User: My target is the polyferredoxin protein MvhB from Methanocella, possibly just one domain of it: MKLLCRFSPEIIRQPILADTIIDTGVKIDIERATVDASSGEIVINVPEERCRSVVDYLRKKGVDVTRLGEAIAKDEERCIHCGACVSVCPVDAHRYEHDWSVRLDRSACVQCRACITACPVSVLKLSSP

My starting design is a 63-residue minibinder: SRMADLKRGLRRNLSALVRYFRAQPSEENDRRLAELLGMVSADLIKRGVSYEDAMEIVREALQ

Backbone model:
Amino acid sequence: MKLLCRFSPEIIRQPILADTIIDTGVKIDIERATVDASSGEIVINVPEERCRSVVDYLRKKGVDVTRLGEAIAKDEERCIHCGACVSVCPVDAHRYEHDWSVRLDRSACVQCRACITACPVSVLKLSSP
Amino acid sequence: SRMADLKRGLRRNLSALVRYFRAQPSEENDRRLAELLGMVSADLIKRGVSYEDAMEIVREALQ
């Protein structure tokens, strides 16, 4: 799981990544970093099963965290609106509209992937960079 | 009526699902279709569709 982390001037000088590793016990791989005296932008890789704890910790410390390349892509034209994805989604990211068509709210998605295997027409996939 | 509009949308959706699987008939596809219809109808009931309406729509889709 790739995470884009943005550090404000207030927190850029703190050893936040080191503290995160120590306090969560998660090994964090740094893929890219751009840092100057007033800000920082770091892309990290974390194990998918540990992603929630790392994101929660970083946000608690004031880091702006954005998930990268793990969004669900949907082929809307091939969707038959059967509702299989609605049935399996634990966070109601897939929803019925008023006419019973099925819409995906990507902002609610937690990338659990249940909908990918449930879709009979295979219109859902992970979007990766 | 509102109930007729509700049934029209759900019937369209489940009929499309049935047609998709019946285009390639097999024992495996029959099992998968039954599983999906069961799962989707149970979820619809949870969301306020009456048991009778859900079962009627499934029966119509299978015809």

How does it sit?

Expert: Every structure and binding outcome here is a computational prediction, not a measurement. Residues numbered above 63 are the target's; the rest are the binder's.

Helix 1 lays L6 and L10 against W100, and L17, Y20 and F21 around P120. R12 hydrogen-bonds to the backbone of D99, and N13 to that of H81 and W100. On helix 2, L36 meets P120, M39 and D43 meet S87, L44 rests against Y96 and W100, and R47 forms a salt bridge with D92.

User: Does R12E/L44F/R47E favour binding or disfavour it?

Expert: It is predicted to disfavour it strongly, leaving no reliable pose. Both arginines become acidic near target aspartates, so repulsion is plausible, though the mutations' effects can't be separated.

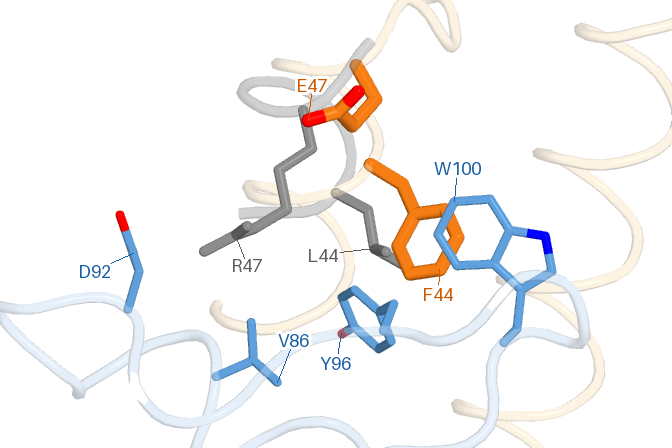
L44F and R47E near D92, Y96 and W100, with old side chains gray, new ones orange and target residues blue. These views use one predicted model apiece and draw its polar contacts as dashes; the text follows the consensus of the predictions, so the two can differ.

User: Does N13H/V49F make the binder less effective?

Expert: Yes, far less in the prediction, with no dependable placement. Histidine's ring may not reproduce the backbone hydrogen bonds of N13's small amide. V49, in a loop, has no steady target contact to lose.

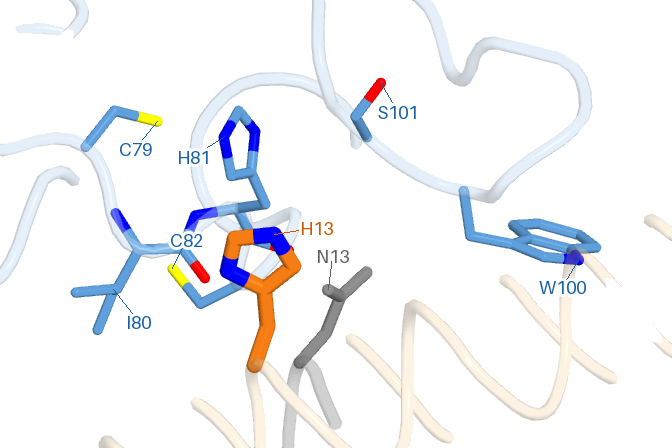
N13H overlaid on the earlier pose, near H81 and W100.

User: Could you say whether L10I is a favourable change?

Expert: It is predicted to be very unfavourable, and the pose becomes uncertain. Isoleucine branches closer to the backbone than leucine, which may suit the helix or the fit against W100 poorly.

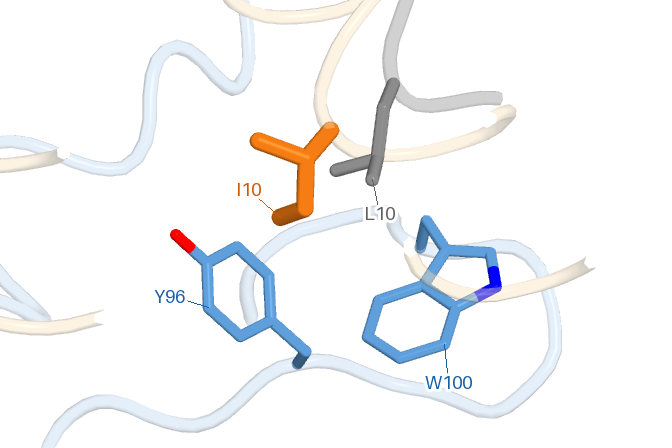
L10I beside Y96 and W100.

User: Does L6T/L10W/L44W help or hinder?

Expert: It hinders modelled binding badly. T6 and W10 still meet W100, but W44 leaves it and only grazes Y96, which R47 also lets go of. The tryptophans may crowd this patch.

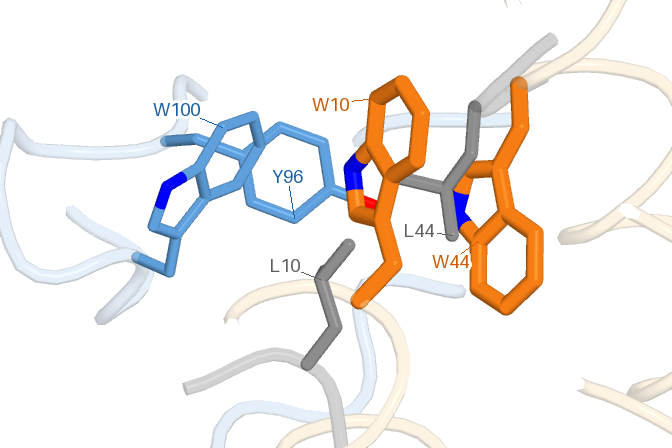
L10W and L44W beside Y96 and W100.

User: Does Y20P/R47K weaken the binder?

Expert: Yes, greatly, by the prediction, and no clear pose emerges. Proline removes the ring covering P120 and V121, loses the hydrogen bond to P120's backbone and may distort helix 1. Lysine keeps the charge facing D92.

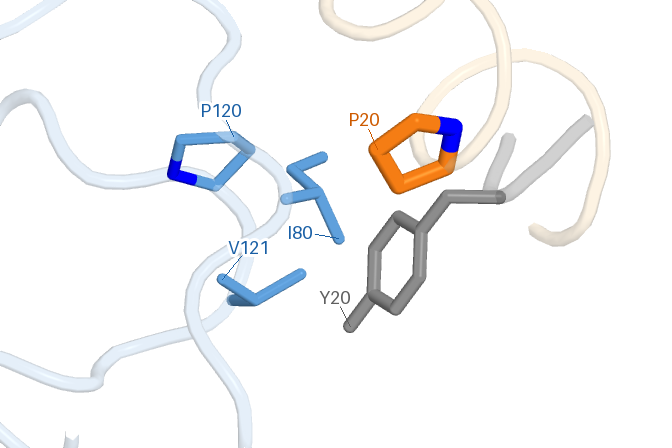
Y20P near I80, P120 and V121.

User: Is R12L/D43Y favourable?

Expert: No, predicted binding is far worse, without a trustworthy pose. Leucine's side chain cannot hydrogen-bond to D99's backbone, and tyrosine may be too bulky beside S87.

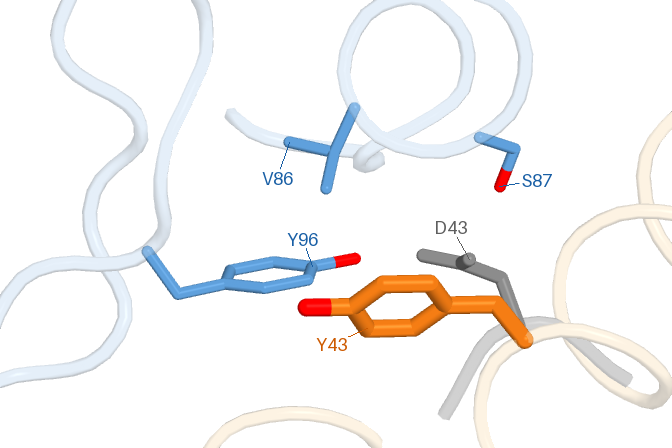
D43Y near V86, S87 and Y96.

User: Does L6F/D43E favour binding?

Expert: It is predicted to disfavour it heavily, again with no settled pose. Both side chains grow, against W100 and S87 respectively, so either could be a poor fit.

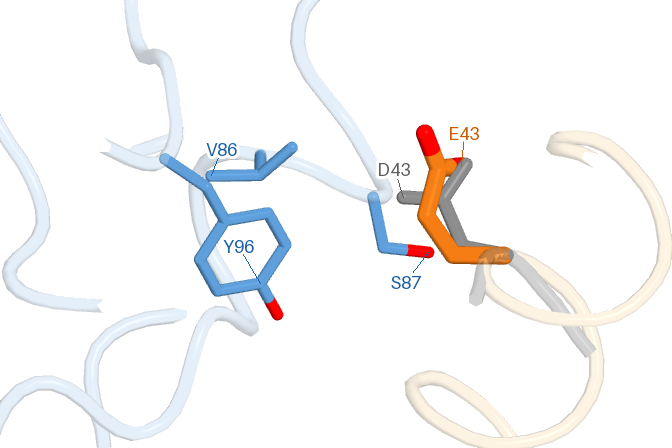
D43E near V86, S87 and Y96.

User: Does L44F alone make the binder less effective?

Expert: No, it is predicted to be more effective and becomes the best design so far. F44 keeps Y96 and W100, and its flat ring probably suits these aromatic neighbours. Helix 1 adjusts: D5's backbone bonds to W100, and N13 gains C82 and a hydrogen bond to Y96. L10 loses W100, R12 loses D99, and N13 loses H81's backbone.

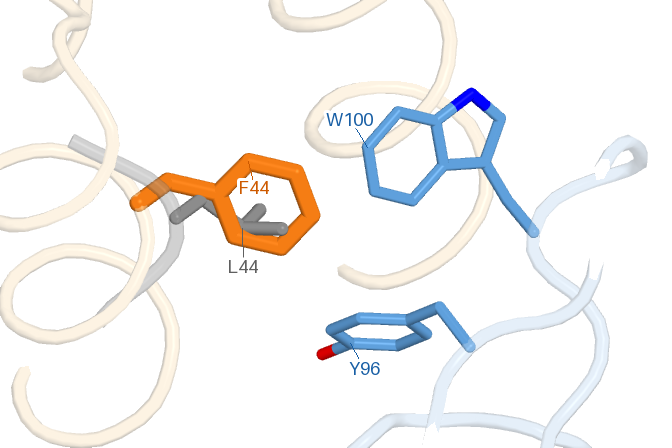
L44F beside Y96 and W100.

User: With F44 carried forward, is L17G/Y20P/D43N favourable?

Expert: No, it is computed to be far worse and has no reliable placement. Glycine and proline strip away the packing on C82, I80, P120 and V121, and both tend to destabilise helices. That obscures any effect of N43.

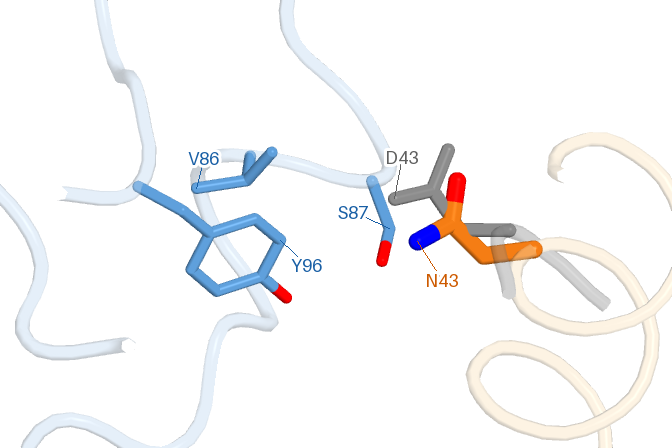
D43N overlaid on the earlier pose, near V86, S87 and Y96.

User: Does D5L/G9A/F44H help or hurt?

Expert: It hurts predicted binding severely, leaving the pose unresolved. All three positions border W100. Leucine replaces a polar side chain, and alanine adds bulk where G9 just brushes the target, but no single cause is isolated.

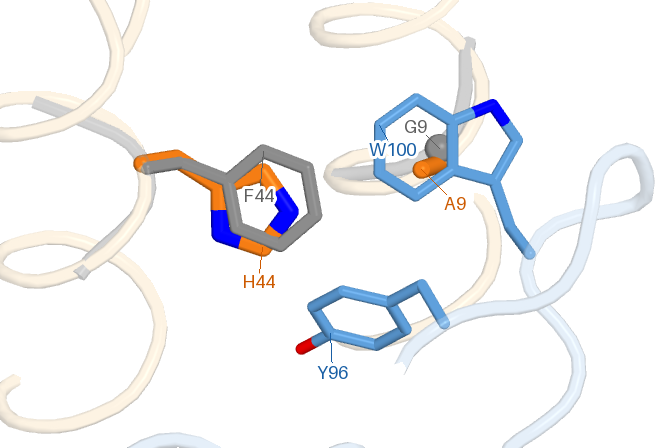
F44H and G9A near Y96 and W100.

User: Does L17I/D43E weaken the binder?

Expert: Yes, by a wide predicted margin. I17 still meets C82, the longer E43 shifts from S87 to V86, and M39 gains a backbone hydrogen bond to S87. These contacts don't explain so large a drop.

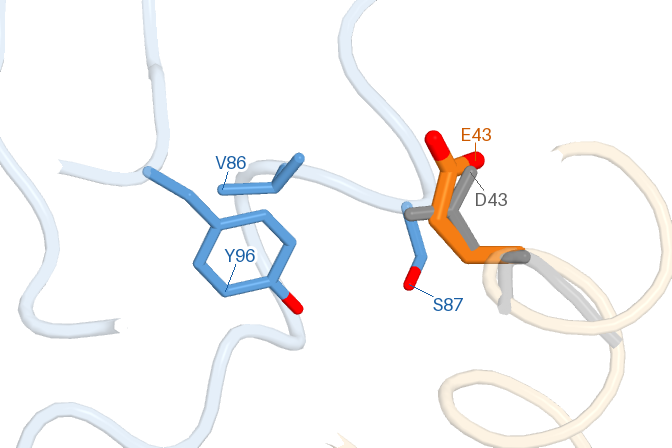
D43E beside V86, S87 and Y96.

User: Could you say whether R12K/D43T is favourable?

Expert: Yes, it is predicted to be, making this the best design so far. K12 bonds to D99's backbone, whereas R12 had moved to W100's. T43 hydrogen-bonds to S87, which aspartate only rested against, so a short hydroxyl side chain seems well matched. N13 regains H81's backbone and A16 meets C82. Neither mutation can claim the gain alone.

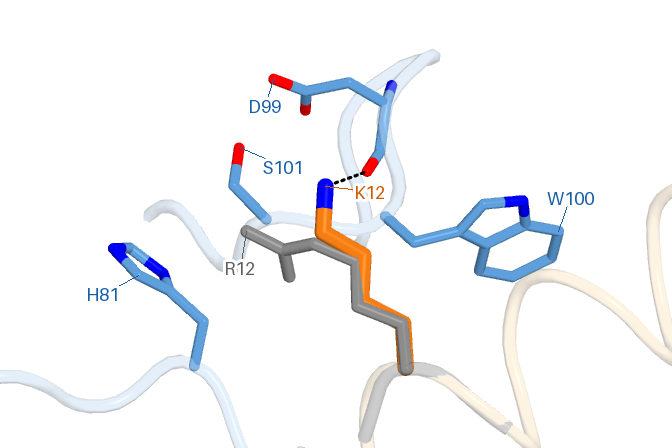
R12K near H81, D99 and W100.

User: Keeping K12 and T43, does F44H/K46R favour binding or disfavour it?

Expert: Neither, the prediction suggests, so it isn't kept. H44 covers Y96 and W100 as phenylalanine does, and R46 only skims S87. N13 trades its hydrogen bond to Y96 for one to W100's backbone.

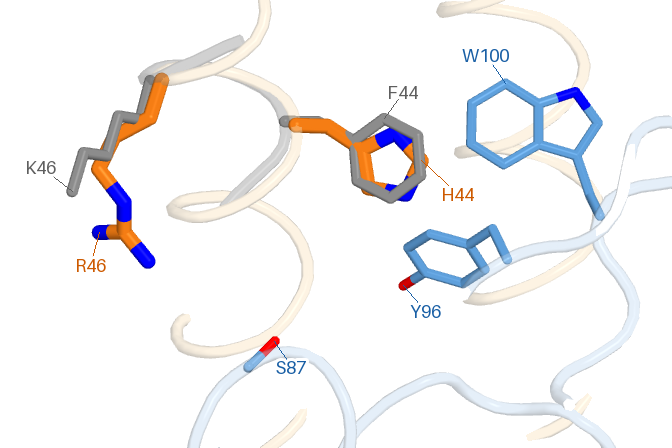
F44H and K46R near S87, Y96 and W100.

User: Does L6M/F44H/A61V make the binder less effective?

Expert: No, more effective as modelled, and it becomes the best design so far. Flexible M6 stays on W100, while H44 keeps only Y96. R47 leaves Y96 and regains its salt bridge with D92, N13 bonds to W100's backbone instead of Y96, and M39's backbone bonds to S87. These polar links may contribute. V61, on helix 3, has no steady target contact, and the credit can't be divided.

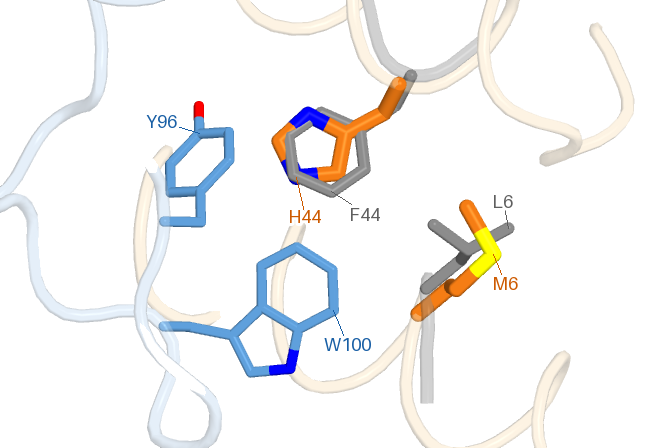
F44H and L6M beside Y96 and W100.

User: On that design, is N13H/V40H/T43N favourable?

Expert: No, it is predicted to be far worse, with no credible pose. H13 replaces the amide bonded to H81 and W100, N43 replaces the hydroxyl bonded to S87, and H40 may lack room where valine already brushes C82, G83 and Y96.

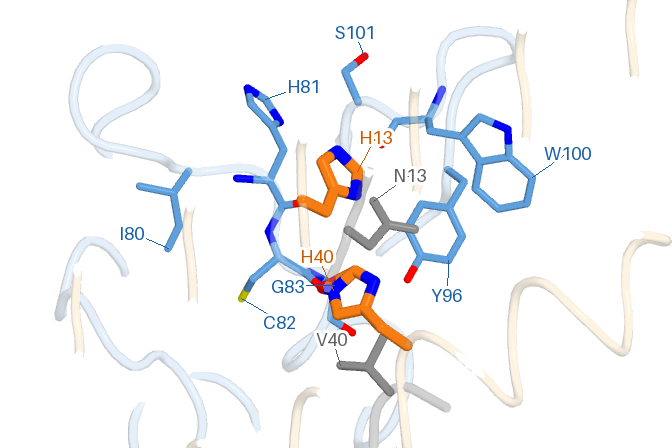
N13H and V40H near H81, C82, G83, Y96 and W100.

User: Does M6L/T43D help or hinder?

Expert: Neither, it seems: predicted binding is about level, so M6 and T43 stay. L6 still meets W100. The hydrogen bonds to S87 and the D92 salt bridge go, but H44 bonds to Y96 and touches W100, perhaps compensating.

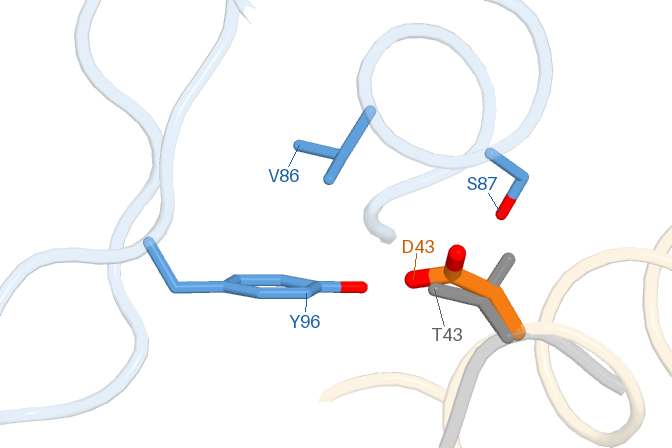
T43D beside V86, S87 and Y96.

User: Does L17M/Y20F/L36A weaken the binder?

Expert: Yes, sharply, in the prediction. M17 and F20 keep their predecessors' contacts, but A36 no longer reaches P120. R32 also loses its hydrogen bonds to the backbone of T117 and A118, and M39 its packing on S87. Helix 2 may have lost a hydrophobic support.

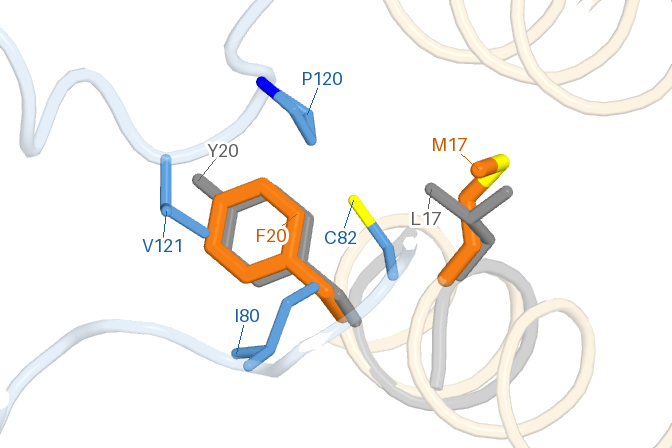
Y20F and L17M near I80, C82, P120 and V121.

User: Is L17F/R32K/R47E a favourable change?

Expert: No, it is computed to be very unfavourable, with the pose in doubt. E47 puts a negative charge by D92, K32 may not bridge T117 and A118 as arginine does, and F17 may crowd C82.

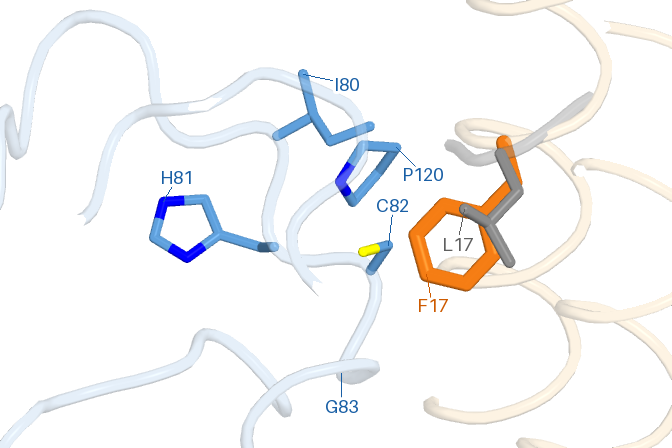
L17F overlaid on the earlier pose, near I80, C82 and P120.

User: Does K12P favour binding or disfavour it?

Expert: It is predicted to disfavour it. Proline loses the bond to D99's backbone, and D5 loses a hydrogen bond to W100, perhaps because helix 1 is disturbed.

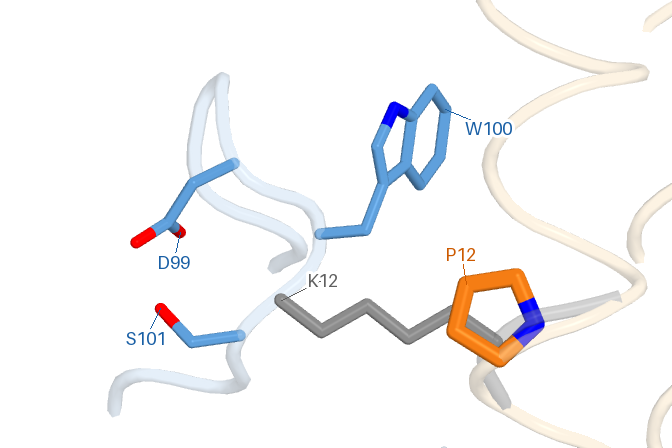
K12P near D99, W100 and S101.

User: Which design is best overall?

Expert: The one carrying L6M/R12K/D43T/L44H/A61V, predicted to bind far better than the start, with a confidently modelled interface: SRMADMKRGLRKNLSALVRYFRAQPSEENDRRLAELLGMVSATHIKRGVSYEDAMEIVREVLQ

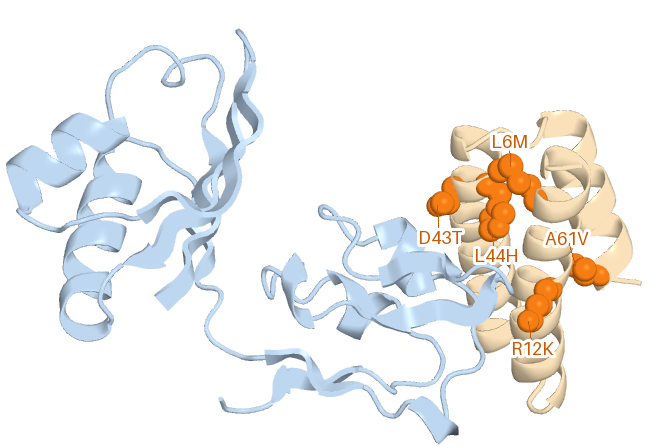
The final complex, with the target pale blue, the binder pale orange and changed side chains as orange spheres.

User: What does this target want from a binder?

Expert: The predictions favour a modest ring at 44, phenylalanine or histidine, against Y96, and methionine or leucine at 6 against W100. They favour hydrophobic cover from L17, Y20, F21 and L36 across I80, C82, P120 and V121, with M39 on S87 and V88.

Polar contacts surround that packing: D5 to W100, K12 to D99's backbone, N13 to the backbone of H81 and W100, R32 to that of T117 and A118, and R47 to D92. Position 43 seems to suit a short side chain, threonine or aspartate, beside S87.

The predictions argue against isoleucine at 10 and proline in helix 1. Less certainly, since these came with other mutations, they discourage glutamate at 47, histidine at 13, longer side chains at 43, tryptophan at 10 or 44, and shrinking L36.